# A nanobody against a HEPN domain protein: charged groups beside nonpolar surface

The target, a Cthe-2314-like HEPN domain-containing protein from Nitrosomonas oligotropha, poses a problem of mixed chemistry. Its site spans helices, strands and loops where acidic and basic side chains lie among hydrophobic ones. A binder must cover nonpolar surface without leaving charged groups cut off from water and unpaired.

Target sequence: MNSEIITIIREIEHLQERLNANHQIIFSKIHNIQSSDRRLTVFTQLFGILDRAKMGFEYSHFSLNSEEIKASMFSGLTNDEFIQRVNSFIHFIAIEMNHAYFSVIEAFLRQILRVSAKNSPQNFWELKESILKTLNLQQWAEFLRFYSYIRNTQHNNGLFFPSDQKDVEVSYKGKIFPFICAQKIEFLNPDLRLILVSDGNSFVYDVCTSEKIIALPYIPDPSHFEYTPISEV

Starting nanobody: QVQLVESGGGLVQAGGTLKLSCAASGSIYFYLKMAWYRQAPGKQRELVASISLLGSTDYADSVKGRFTISKDNAENTLYLRMNSLKPEDTAVYYCKAKVWKRGRYVDYWGQGTQVTVSS

Binding has not been measured, and all structures and outcomes here are computed predictions. Residues are numbered sequentially along each chain, not by an antibody scheme. Every edit is in the binder, and each mutant is built on and compared with the baseline, the best design so far.

## CDR3 at the target's E4 and D191

The Y105N mutant is predicted to bind far less strongly than the baseline. The binder's Y105 lies against the target's E4 and D191 and hydrogen-bonds to D191. With asparagine, no reliable binding arrangement emerges, perhaps because the short amide cannot replace the ring's reach and surface.

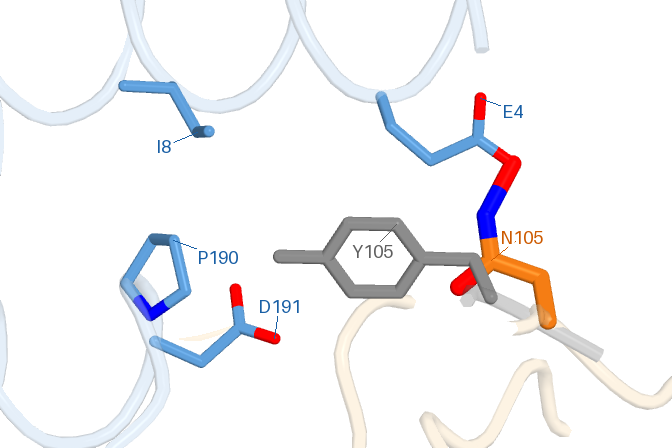
Y105N beside the target's E4, I8, P190 and D191, with the old side chain gray, the new one orange and target residues blue. Throughout, dashed lines are the polar contacts of just the one model drawn; the discussion ignores those that don't recur across predictions.

Following S52A/D58Y/Y105L, modelled binding is much weaker. In CDR2, A52 still touches the target's E11 but cannot hydrogen-bond to it, and Y58 gives up the salt bridge to the target's R10. The binder's L105 keeps contact with E4 but loses D191. Any of these lost polar pairings could contribute.

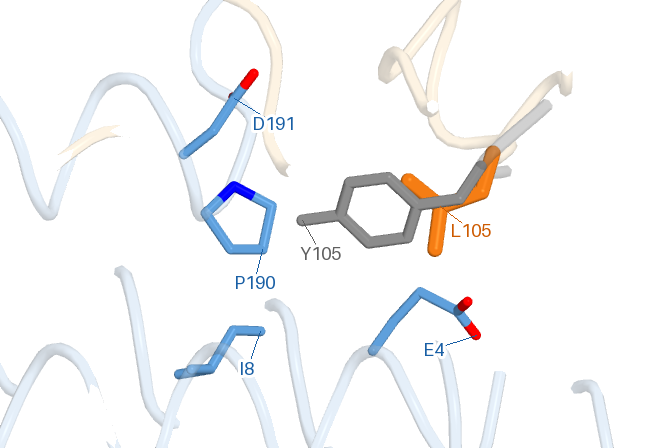
Y105L with the target's E4, I8, P190 and D191.

## CDR1 and CDR2 around the target's first helix

The predicted outcome of D58E is essentially no change. The longer glutamate keeps the salt bridge to the target's R10, so either acid appears to serve. The baseline retains D58.

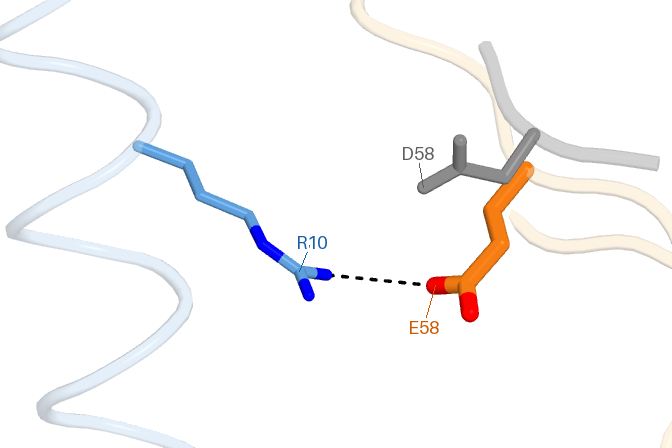
D58E and the target's R10.

It seems from the prediction that the Y31F mutant binds far more strongly, and it becomes the baseline. In CDR1, Y31 has no persistent target contact, and F31 only grazes the target's D191. The larger change is at the binder's Y29, which leaves the target's K173 and I195 to lie against K175 and F177, with a backbone hydrogen bond to K175. Removing the hydroxyl may let the loop settle differently, since position 31's own contacts do not explain the gain.

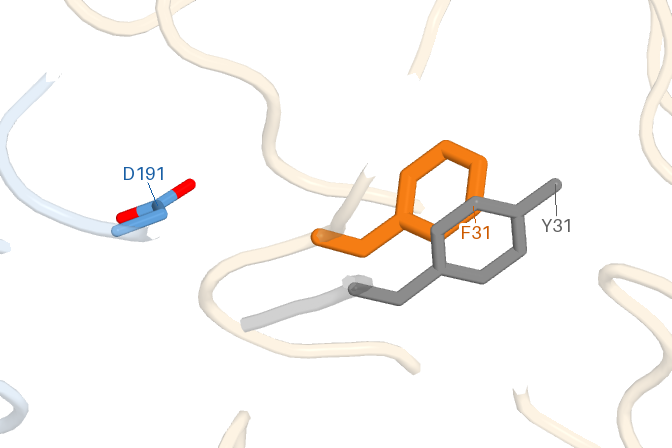
Y31F near the target's D191.

Following S56R/K98S/K101S, computed binding is stronger, and all three edits are carried forward. In CDR2, R56 trades serine's hydrogen bond to the target's H14 for contact with R10 and H14 and a salt bridge to E11. In CDR3, S98 surrenders lysine's salt bridge to the target's E4, position 101 stays out of contact, and W100 gains the target's I90. The new ion pair is a plausible contributor, but no edit is isolated.

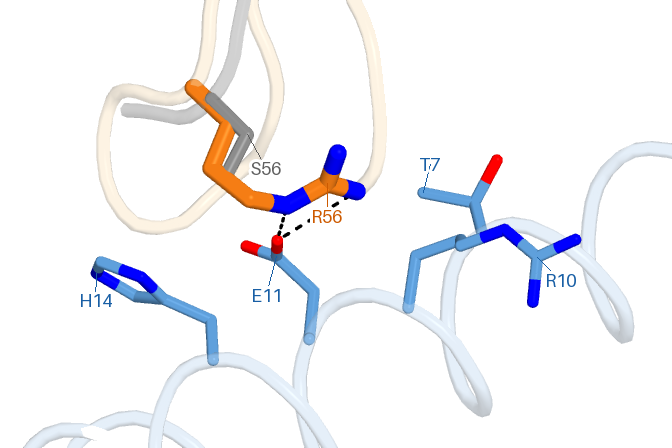
S56R among the target's T7, R10, E11 and H14.

## The nonpolar contacts of the three loops

The outcome of K33R/L53S/Y105G is a large predicted loss. CDR1 position 33 only brushes the target's T7 as either lysine or arginine. In CDR2, S53 gains a hydrogen bond to the target's E11 but abandons leucine's contacts with D191, L194 and I195. Glycine at 105 removes the ring that in this baseline touches the target's E4, I8 and D191. Lost packing at either position could be responsible.

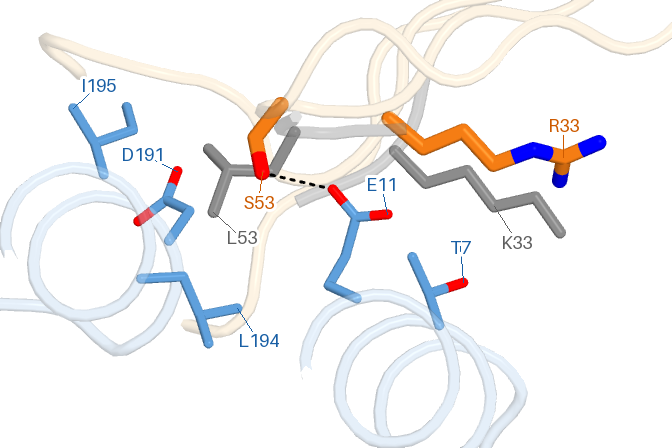
L53S and K33R with the target's T7, E11, D191, L194 and I195.

The Y105P mutant is expected to bind far less strongly than the baseline. Proline touches the target's M1 and E4 but loses I8 and the hydrogen bond to D191. It also constrains the backbone, and contacts shift elsewhere in CDR3. As a lone edit, it reinforces the inference that tyrosine's reach and hydroxyl suit this spot.

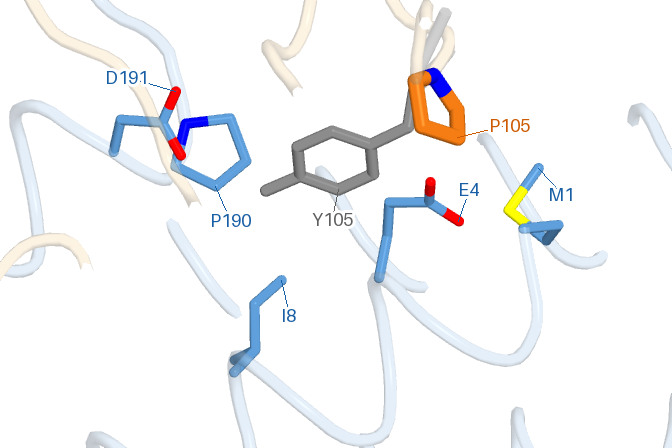
Y105P with the target's M1, E4, I8, P190 and D191.

Following Y29W, the nanobody is predicted to bind about as strongly as before, and Y29 stays. The tyrosine touches the target's K175, F177 and F187 and makes hydrogen bonds involving the backbone at K175 and I176. Tryptophan keeps only F187, while the binder's W100 gains a backbone hydrogen bond to D191. The contacts do not clearly explain why this costs so little.

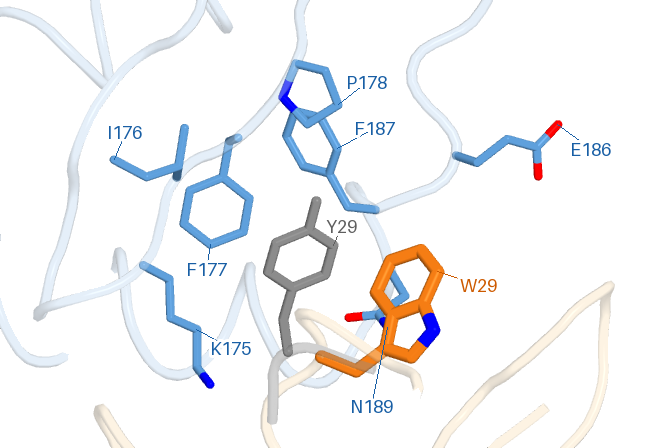
Y29W beside the target's K175, I176, F177 and F187.

## Side chains facing the target's acids

The computed outcome of S52T/G55D/D107S is an improvement, and this mutant becomes the baseline. In CDR2, T52 preserves the hydrogen bond to the target's E11 and adds packing against T7 and E11, while D55 makes no lasting contact. In CDR3, D107 places a negative charge near the target's E4, whereas S107 hydrogen-bonds to it. Relieved repulsion and a closer fit are both reasonable explanations, though their shares are unknown.

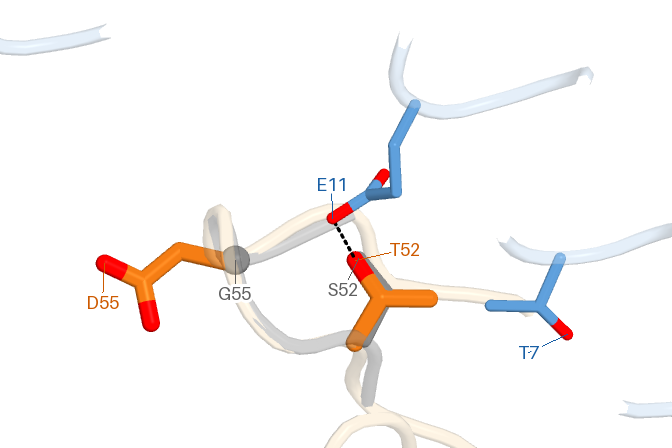
S52T and G55D near the target's T7 and E11.

In the model, the Y29M/T52V/Y105E mutant appears to bind far less strongly. No dependable complex is obtained, so its new contacts are unknown. Methionine removes an aromatic ring from beside the target's strands, valine lacks the hydroxyl that serves the target's E11, and glutamate would bring a negative charge toward E4 and D191. Each is a possible cause.

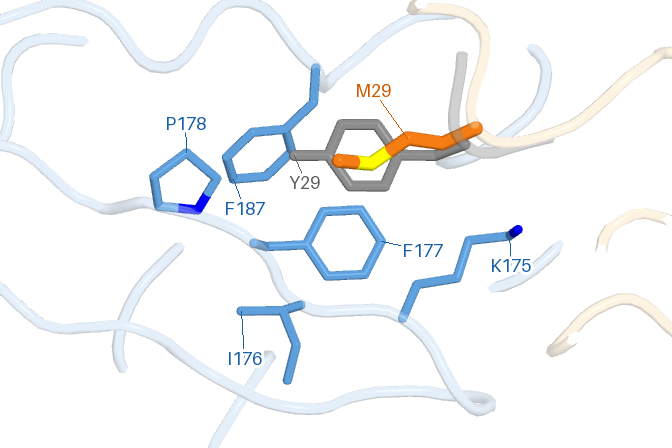
Y29M with the target's K175, I176, F177, P178 and F187.

## The CDR3 tip and the CDR2 turn

Following S98A/W100L/G103L, predicted binding is much weaker. The binder's W100 spreads across the target's N87, I90, H91, N189 and P190, of which leucine keeps only P190. A98 loses serine's hydrogen bond to the target's E4, and the bond from the binder's S107 goes too. L103 reaches the target's Q84 and forms a backbone hydrogen bond to N87, apparently without compensating.

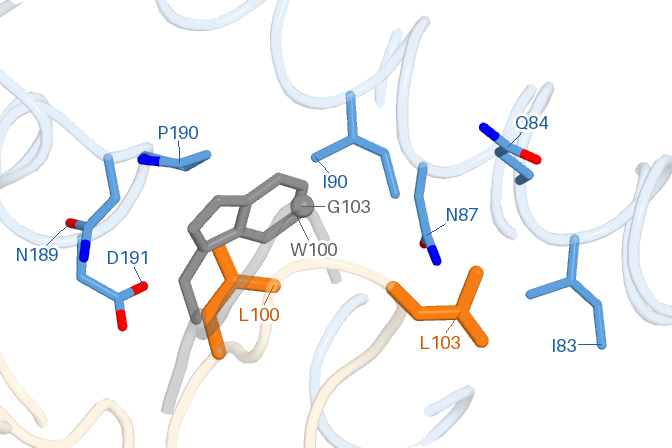
W100L and G103L with the target's Q84, N87, I90, N189 and P190.

The expected outcome of I28V/R56N/V99A is little change, and the baseline stands. Positions 28 in CDR1 and 99 in CDR3 have only marginal contacts to lose. N56 replaces arginine's salt bridge with hydrogen bonds to the target's E11 and H14, suggesting that a neutral polar group can do this job.

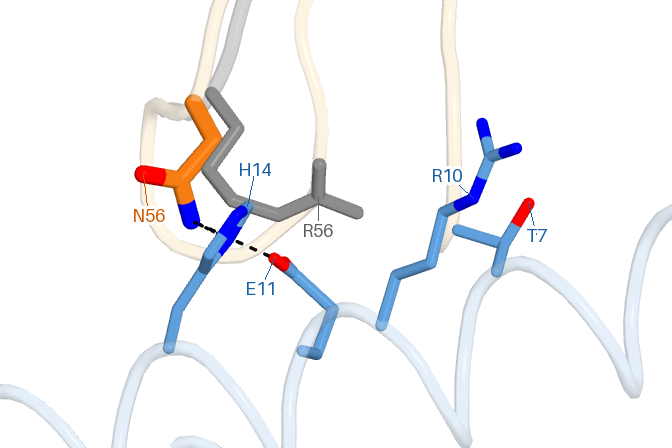
R56N among the target's T7, R10, E11 and H14.

The W100L mutant is predicted to bind less strongly than the baseline. Leucine here retains the target's H91, N189 and P190 but loses N87 and I90, so tryptophan's breadth probably matters. The loss is smaller than with S98A/W100L/G103L, implying that one or both companion edits add to the cost there.

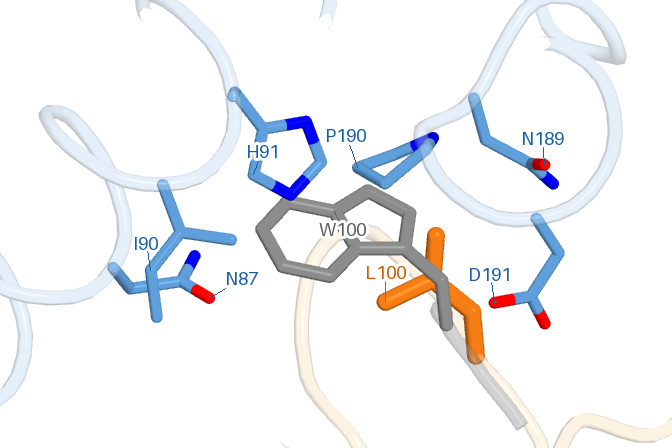
W100L with the target's N87, I90, H91, N189 and P190.

Following L53V/R56N/S101V, modelled binding is about as strong as before, and the edits are not kept. V53 loses the target's D191 but still touches L194 and I195, and the binder's L54 gains L194. N56 again hydrogen-bonds to the target's E11, and V101 has no steady partner. Keeping position 53 nonpolar may be enough to preserve the patch.

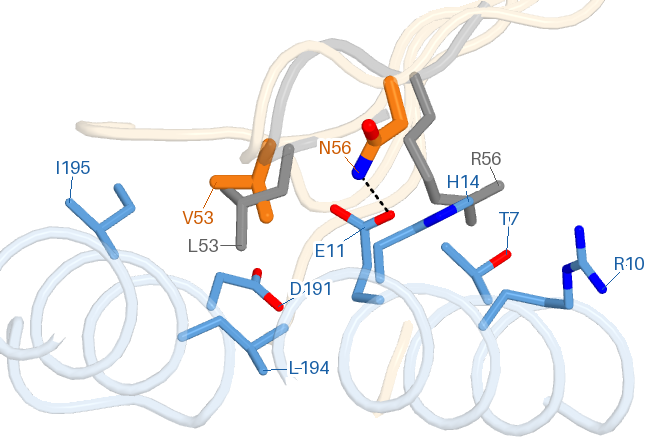
L53V and R56N with the target's R10, E11, H14, D191, L194 and I195.

## The flanks of CDR3

The predicted outcome of S98R/S101P/Y105W is a large loss. R98 forms a salt bridge to the target's E4 and a hydrogen bond to S3. W105 keeps the hydrogen bond to D191 and adds the target's I90 and P190, while P101 stays clear of the target. Meanwhile, the binder's Y29 and S107 lose hydrogen bonds to I176 and E4, and W100 leaves H91. Added bulk or a stiffer loop may disturb the fit, but the contacts do not single out a cause.

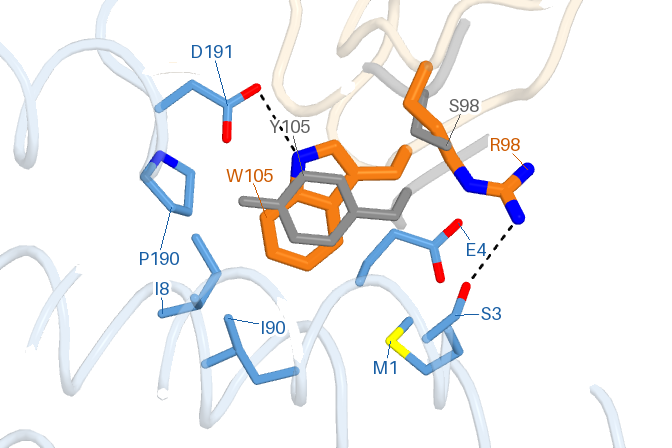
Y105W and S98R with the target's S3, E4, I8, I90, P190 and D191.

## What the site asks of a binder

The best design carries Y31F/S52T/G55D/S56R/K98S/K101S/D107S and is predicted to bind far more strongly than the starting nanobody, with a confidently modelled interface.

Final sequence: QVQLVESGGGLVQAGGTLKLSCAASGSIYFFLKMAWYRQAPGKQRELVASITLLDRTDYADSVKGRFTISKDNAENTLYLRMNSLKPEDTAVYYCKASVWSRGRYVSYWGQGTQVTVSS

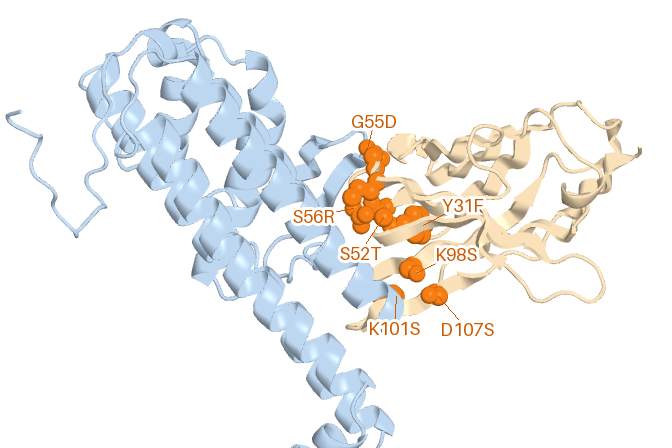
The final complex, with the target pale blue, the binder pale orange and side chains that differ from the start as orange spheres.

The predictions favor an interface built on aromatic side chains. The binder's Y105 lies across the target's E4, I8 and D191, and every mutant replacing it fares far worse, although only asparagine and proline are tested alone. W100 suits the surface from the target's N87 to P190 better than leucine does. In CDR1, phenylalanine is preferred to tyrosine at 31, tyrosine or tryptophan serves at 29, and the unedited F30 covers the target's F177, L192 and I195.

In CDR2, the models favor leucine or valine at 53, against the target's L194 and I195, with L54 alongside. The target's E11 is well served by threonine at 52 and arginine or asparagine at 56, and its E4 by serines at 98 and 107, though these preferences come from combined edits. The predictions argue against shrinking the CDR3 aromatics and, more tentatively, against placing acids near the target's E4 and D191 or adding bulk and rigidity to CDR3 merely to gain contacts.